# An antibody Fv against an ATLF-like domain

The target is an ATLF-like domain-containing protein from Eubacteriales.

Target sequence: MAPLLDSRVLKAYQELHFDITIDGSVSYAGYFDARKQSITLREESDTVYHELGHFVAFIAGNVDTKANFQAIYQQEKNSFTGSRRIYAIQNASEYFAECFREYTLNPATLKSTCPQTFEAITNALDKITDNQVAQAKAFYGSIWTK

Starting Fv: VH: DVQLQESGPSLVKPSQTLSLTCSVTGDPSLVDLASWIRKFPGNRLEYMGYVDFKGNTYYNPSLKSRISITRDTSKNQYYLDLNSVTTEDTATYYCANDDLEYWGQGTLVTVSA VL: DIVLTQSPATLSVTPGNSVSLSCRASQSISKFVHWYQQKSHESPRLLIKAANKLESGIPSRFSGSGSGTDFTLSINSVETEDFGMYFCQQYHDWPLTFGGGTKLEIK

The predicted pose of the binder on its target:
Amino acid sequence: MAPLLDSRVLKAYQELHFDITIDGSVSYAGYFDARKQSITLREESDTVYHELGHFVAFIAGNVDTKANFQAIYQQEKNSFTGSRRIYAIQNASEYFAECFREYTLNPATLKSTCPQTFEAITNALDKITDNQVAQAKAFYGSIWTK
Amino acid sequence: DVQLQESGPSLVKPSQTLSLTCSVTGDPSLVDLASWIRKFPGNRLEYMGYVDFKGNTYYNPSLKSRISITRDTSKNQYYLDLNSVTTEDTATYYCANDDLEYWGQGTLVTVSA
Amino acid sequence: DIVLTQSPATLSVTPGNSVSLSCRASQSISKFVHWYQQKSHESPRLLIKAANKLESGIPSRFSGSGSGTDFTLSINSVETEDFGMYFCQQYHDWPLTFGGGTKLEIK
Repeated sequence: MAPLLDSRVLKAYQELHFDITIDGSVSYAGYFDARKQSITLREESDTVYHELGHFVAFIAGNVDTKANFQAIYQQEKNSFTGSRRIYAIQNASEYFAECFREYTLNPATLKSTCPQTFEAITNALDKITDNQVAQAKAFYGSIWTK
Repeated sequence: DVQLQESGPSLVKPSQTLSLTCSVTGDPSLVDLASWIRKFPGNRLEYMGYVDFKGNTYYNPSLKSRISITRDTSKNQYYLDLNSVTTEDTATYYCANDDLEYWGQGTLVTVSA
Repeated sequence: DIVLTQSPATLSVTPGNSVSLSCRASQSISKFVHWYQQKSHESPRLLIKAANKLESGIPSRFSGSGSGTDFTLSINSVETEDFGMYFCQQYHDWPLTFGGGTKLEIK
């Protein structure tokens, strides 16, 4: 389903028992839910990389909510040339997720147009370690049922 | 493909709230974000705001004290409320999807006593 | 707000001739411009995305060009069905804004 996914993301996703569900009855293209440990897609598509971007932001310490990424978003959102631009630039969280999709599918383009965003995603991926996974289990384990 | 259609009253009195519904049929995943746009007499178009499927909103600052945009995802419907209307709010109101690629047919709302 | 200025306000043309419609932005908006046609009593119809990408189902006599602040919609060999209003719209930043329109009418 996501053959181009960074192996660190895949490993963390599986170890935390997150799943991906195809549900043709939903009214949206895709949705990430950290509380339910899931991604739901209406159909198989590259939307999975957008939702995995939300997972990356989440597991890397809620990168999308931090002041330094918020500043990068404000500086670079108007240089973003990827798909679903109107939706993607509405806030920093959607911007991070769509930029992760571009990082995975079109890394040279993203690096050229949004270099600080590219670096922020690289740094977020570097934070996905076995220790970070263990900390997530310790913190969220009482909430998660999987 | 997706189809959007506006509905609601065609006549509203000054100081009242204008309330419109946008109904979505076809593929609702083409409308992750629903926008409201209005066209005044004289052909001026104004972007009013949006709501996305998660409930996030944006309101044009020119309207933000008077506008509310909401949704009911179980019905694939989106709602516009514009409070305290005046005759200057007389316009044709449209809903559209994220890329403003698909528009409803529009509904004319006249504000008069 | 990003202001889009369309010119001319009205353009009279004999069917068969070619025309160009101008849209100028108050600041650089890269290529984030859409072009719409709106005939009387109809909703806007998307013609051109991202300054120069022809929308599916739109006749090839329509084309778009430009980037930055200056954008052009071209209609090669105008047909009678092409008469109506034309709007440019920017999606570079919020709020989204529209040009004042160009009315294309028969000469």

The site combines a strand and loop around Tyr28 and Tyr31 with a largely helical stretch from Asn78 to Glu94, rich in tyrosine, isoleucine and arginine. Residues marked VH or VL belong to the binder and all others to the target, with each chain numbered sequentially. All structures and changes in binding are computed, not measured in the lab.

## VL CDR1 and VH CDR2

The first candidate carries VL F32Y, and its predicted interaction with the target suffers greatly. VL Phe32 rests against Thr81 and Arg85, whereas the tyrosine variant cannot be placed reliably. There may be no room for the added hydroxyl.

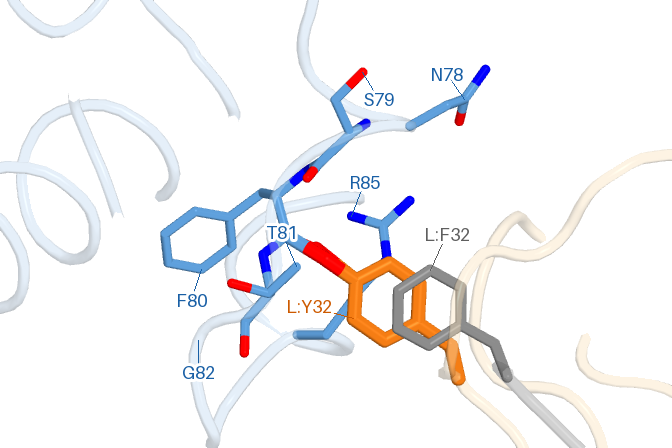
VL F32Y near target Thr81 and Arg85, with the old side chain gray, the new one orange and target residues blue. Dashes in these pictures mark polar contacts in a single prediction; a bond that most other predictions lack is treated as absent in the text.

VH F53W pushes predicted binding sharply downward. VH Phe53 lies against Tyr28 and Tyr31, and with tryptophan no dependable complex emerges. The larger ring may not fit this aromatic patch.

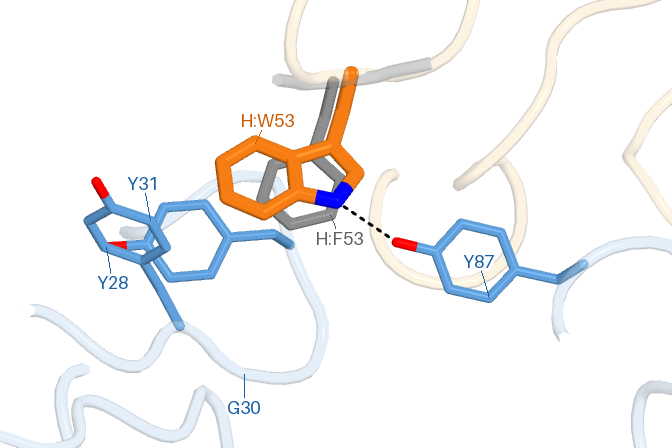
VH F53W near target Tyr28, Tyr31 and Tyr87.

If VH D52S/N56D is introduced, binding is expected to improve, and both mutations are carried forward. VH Ser52 gives up the aspartate's Tyr87 contact and hydrogen bond to Gln90, while VH 56 still only grazes Gln90 and Asn91. The contacts do not explain the gain, though moving a charge away from Tyr87 could help.

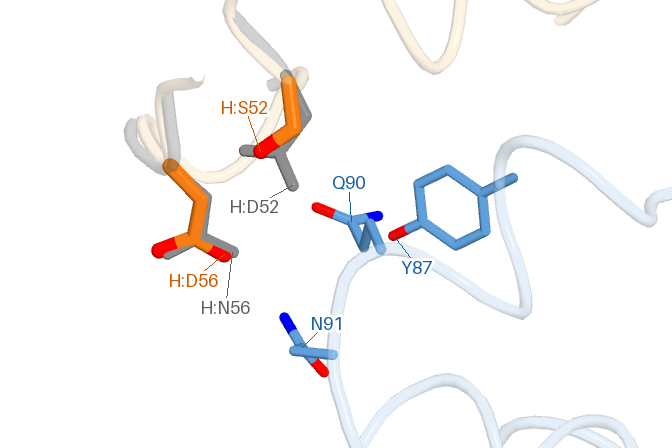
VH D52S/N56D near target Tyr87, Gln90 and Asn91.

## The charged contacts and their neighbours

In the model, VH D32L/Y50M with VL D93A performs worse than the best design so far. VH Leu32 still touches Arg84 and Tyr87, and VH Met50 leans on Gln90. However, two salt bridges disappear, VH Asp32 to Arg84 and VL Asp93 to Lys77, and the added nonpolar contact probably cannot repay them.

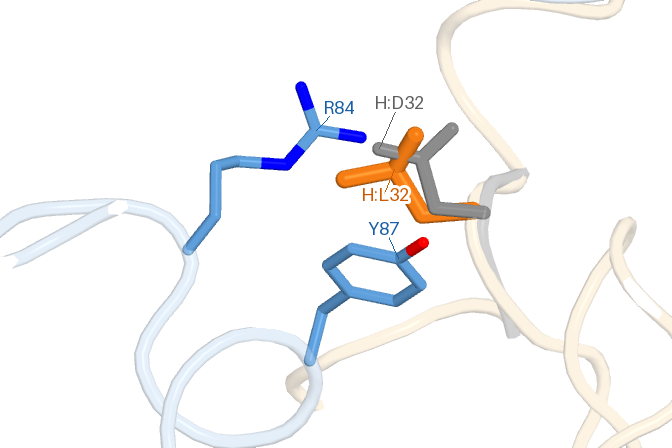
VH D32L near target Arg84 and Tyr87.

The predicted affinity of VH S29Q/D32I/K54V comes out far behind, with no trustworthy binding geometry. The mutations enlarge VH Ser29, which sits against Tyr28 and Ala29, and remove the charges that pair VH Asp32 with Arg84 and VH Lys54 with Glu94. Any of the three could be responsible.

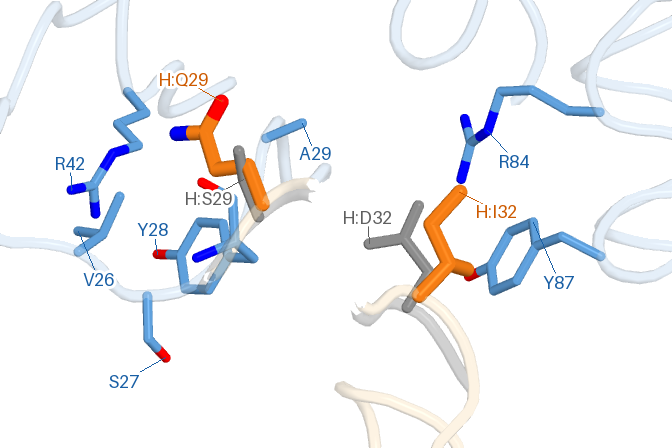
VH S29Q/D32I, overlaid on the earlier design's pose, near target Tyr28, Ala29 and Arg84.

VH D98T is predicted to make a tighter binder and is kept. The CDR3 aspartate only brushes Ile86 and Tyr87, whereas threonine settles against the Tyr87 side chain's neighbourhood, where a small, uncharged group plausibly fits better than an unpaired carboxylate. VH Tyr50 also regains contact with Gln90, and VL Trp94 gains a hydrogen bond to the Ile89 backbone.

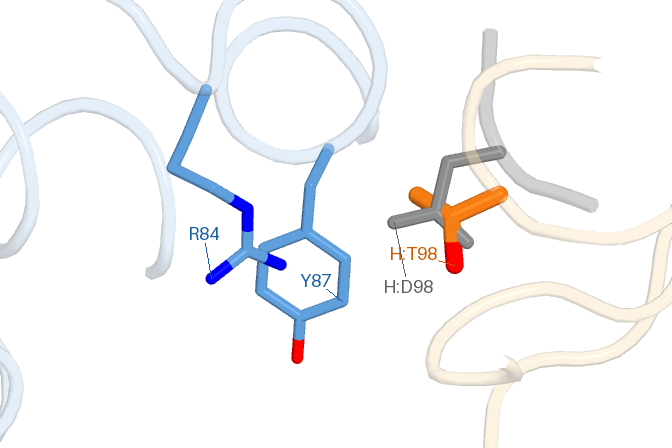
VH D98T near target Arg84 and Tyr87.

## VL CDR3 and the VH loops

With VH D32P and VL H92F/D93N, the computed interaction suffers badly. VL Phe92 preserves the histidine's Asn78 contact and backbone hydrogen bond to Arg85. But VH Pro32 loses the Arg84 salt bridge, VL Asn93 loses the Lys77 bridge and a hydrogen bond to Asn78, and VL Trp94 loses its bond to Ile89. Neutralizing both acids again looks costly.

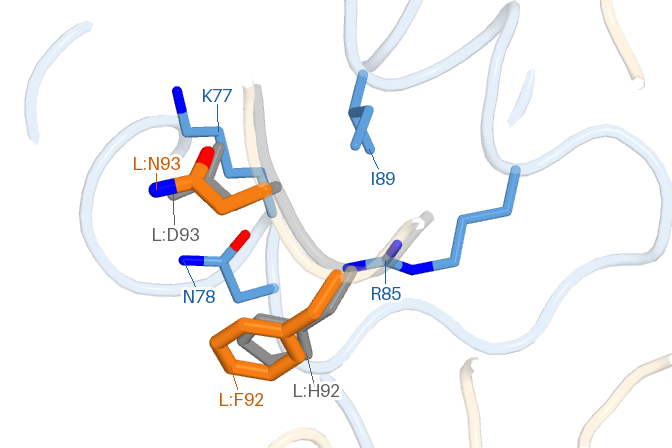
VL H92F/D93N near target Lys77, Asn78 and Arg85.

VH L33I with VL I29V/H92F drives predicted binding steeply down. VH 33 still meets Ile86 and Tyr87, VL 29 has no steady target contact either way, and VL 92 keeps its partners. Yet the VL Asp93 salt bridge and VL Trp94 hydrogen bond vanish, perhaps because altered packing shifts the loops.

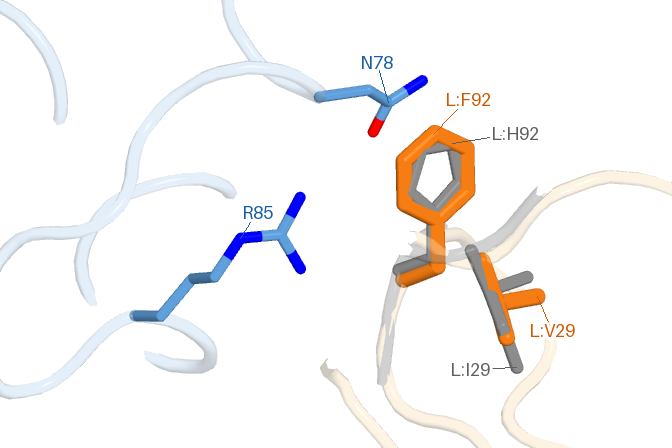
VL I29V/H92F, with target Asn78 and Arg85.

If VH S52T and VL H92F/W94V are introduced, binding is predicted to strengthen, and this candidate becomes the best design so far. VH Thr52 reaches Tyr87, where serine only skimmed Gln90. VL Val94 gives up Ile89 and Gln90 but keeps Ile86, which VH Tyr50 and VL Leu96 now also touch. Closer nonpolar packing is a plausible cause. VL Phe92 keeps the same contacts, so neither it nor losing the VL Trp94 bond need be harmful in itself.

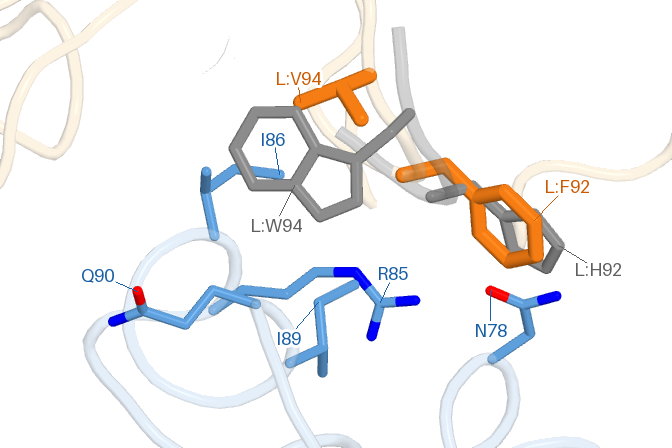
VL H92F/W94V near target Asn78, Arg85, Ile86 and Ile89.

## Around Arg84

VH D32P/T98D with VL F92Y performs better in the model than the best design so far, and all three mutations are retained. VH Pro32 lies against Arg84 and Tyr87, the restored VH Asp98 takes over the Arg84 salt bridge, and the VH Leu30 backbone gains a hydrogen bond to that arginine. VL Tyr92 keeps the phenylalanine's contacts. The earlier proline candidate offered Arg84 no replacement acid, which suggests that the VH mutations work together, although neither is isolated here.

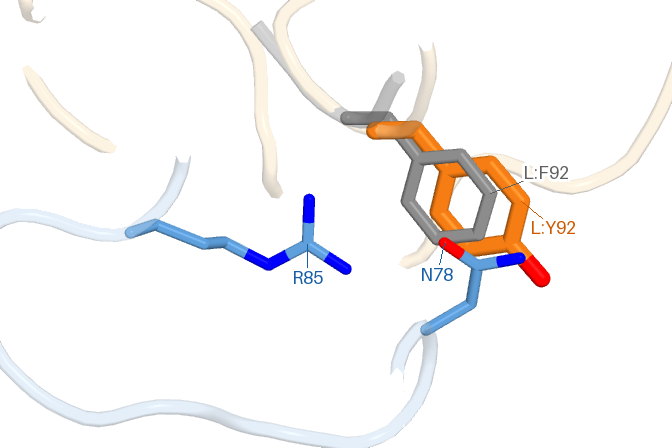
VL F92Y near target Asn78 and Arg85.

The predicted affinity of VH D98S comes out about even, so aspartate stays. Serine exchanges the Arg84 salt bridge for a hydrogen bond to the Tyr87 backbone. VH Leu30 and VH Pro32 release Arg84, but VH Asp99 moves against it, and VH Leu33 and VH Tyr50 reach Ile86. The salt bridge therefore seems replaceable when other contacts compensate.

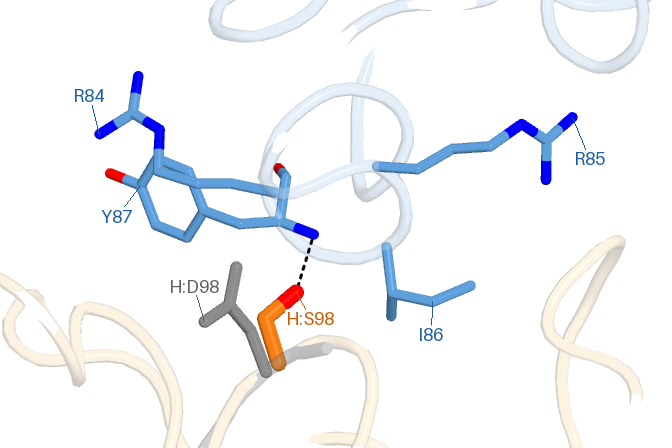
VH D98S near target Arg84 and Tyr87.

## VH CDR2 and its surroundings

VH K54Y is expected to make a much looser binder. Tyrosine keeps the lysine's contact with Tyr31 but cannot form its salt bridge to Glu94, and neighbouring VH Phe53 slips off Tyr31 and Tyr87. Lysine probably suits this spot because its chain can lie along a ring while its charged tip meets the acid.

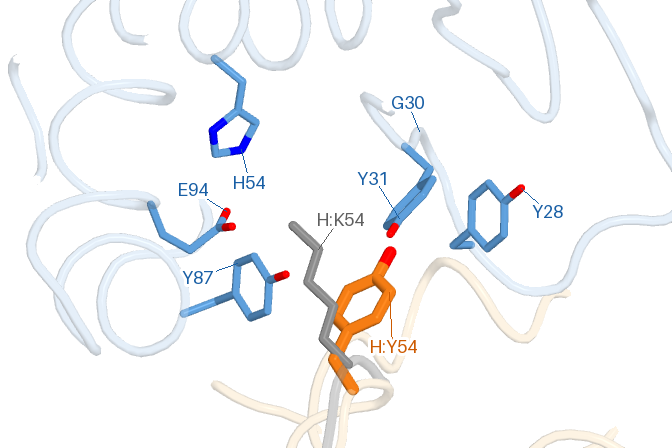
VH K54Y near target Tyr31 and Glu94.

The modelled interaction with VH Y50I/F53D/K54Y suffers severely, and no reliable pose results. VH Tyr50 makes only glancing contact, but the other mutations remove the Glu94 partner and swap the ring touching Tyr28, Tyr31 and Tyr87 for a carboxylate. Both losses probably matter.

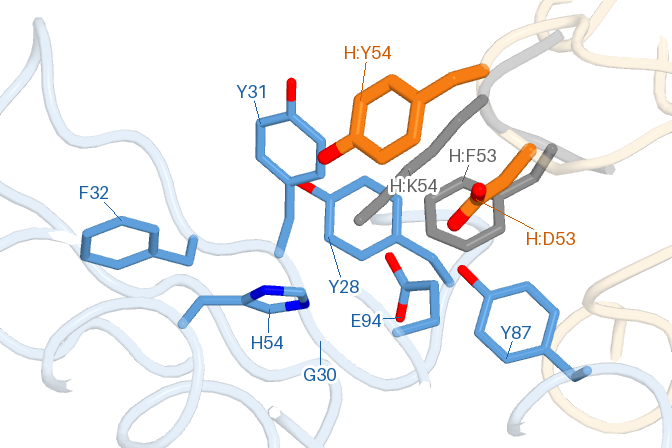
VH F53D/K54Y, overlaid on the earlier design's pose, near target Tyr28, Tyr31, Tyr87 and Glu94.

VH A34L/D56N with VL Y92F leaves predicted binding essentially unmoved and is not adopted. VH 34 stays clear of the target, VH Asn56 gains a hydrogen bond to Gln90, and VL Phe92 retains Asn78 and Arg85. The VL Tyr92 hydroxyl appears dispensable, unless the changes offset one another.

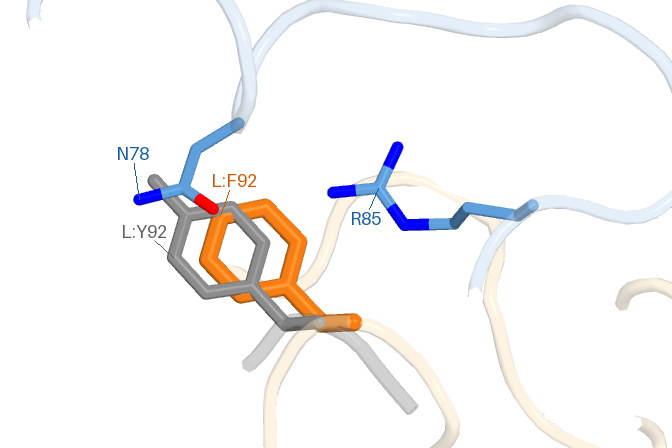
VL Y92F near target Asn78 and Arg85.

## The CDR3 loops

If VH D99Y is introduced, binding is predicted to weaken greatly, with no credible placement of the Fv. VH Asp99 only brushes Arg84 and Arg85, but its charge may complement them from a distance, or tyrosine may simply be too bulky.

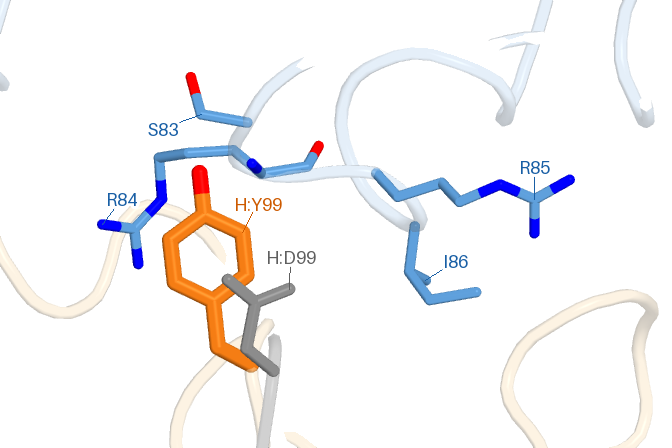
VH D99Y, overlaid on the earlier design's pose, near target Arg84 and Arg85.

VH D98E with VL Y91W/L96Y performs worse in the model than the best design so far. The longer VH Glu98 touches Arg84, Ile86 and Tyr87 and bonds to the Tyr87 backbone, but the salt bridge and the VH Leu30 hydrogen bond are lost. The larger VL side chains keep their predecessors' contacts. Since serine at VH 98 tolerates the same losses, crowding around Ile86 is a reasonable suspect.

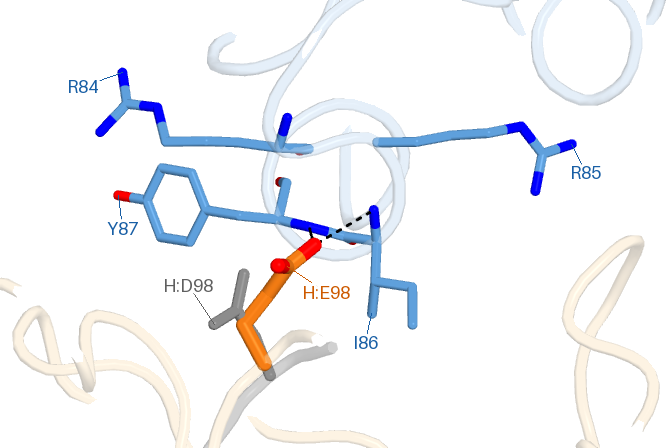
VH D98E near target Arg84, Ile86 and Tyr87.

## What the target asks of a binder

The best design overall is the candidate that introduced VH D32P/T98D with VL F92Y. It differs from the start by VH D32P/D52T/N56D and VL H92Y/W94V, and its predicted binding is far better, with a confidently modelled interface.

Final Fv: VH: DVQLQESGPSLVKPSQTLSLTCSVTGDPSLVPLASWIRKFPGNRLEYMGYVTFKGDTYYNPSLKSRISITRDTSKNQYYLDLNSVTTEDTATYYCANDDLEYWGQGTLVTVSA VL: DIVLTQSPATLSVTPGNSVSLSCRASQSISKFVHWYQQKSHESPRLLIKAANKLESGIPSRFSGSGSGTDFTLSINSVETEDFGMYFCQQYYDVPLTFGGGTKLEIK

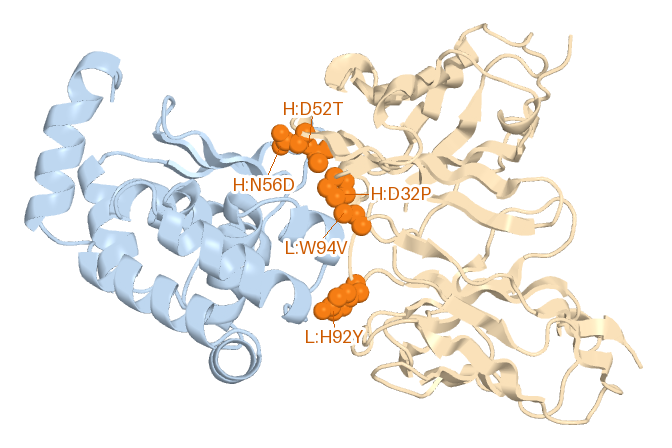
The final complex, with the target pale blue, the binder pale orange and side chains that differ from the start as orange spheres.

The predictions favor phenylalanine at VH 53 against Tyr28, Tyr31 and Tyr87, and at VL 32 against Thr81 and Arg85. They favor compact, uncharged packing around Tyr87 from VH Pro32, Leu33 and Thr52, and around Ile86 from VL Tyr91 and Leu96. The backbones of VL 91 and VL 92 hydrogen-bond to Arg85, and either phenylalanine or tyrosine serves at VL 92.

Among the charges, they favor VH Lys54 facing Glu94, VH Asp99 near the arginines, and a short polar residue at VH 98, either aspartate for Arg84 or serine for the Tyr87 backbone. VH Asp27 pairs with Arg42, though it is never varied. The changes to avoid are enlarging the two phenylalanines, putting tyrosine at VH 54 or VH 99, and removing several charged contacts at once.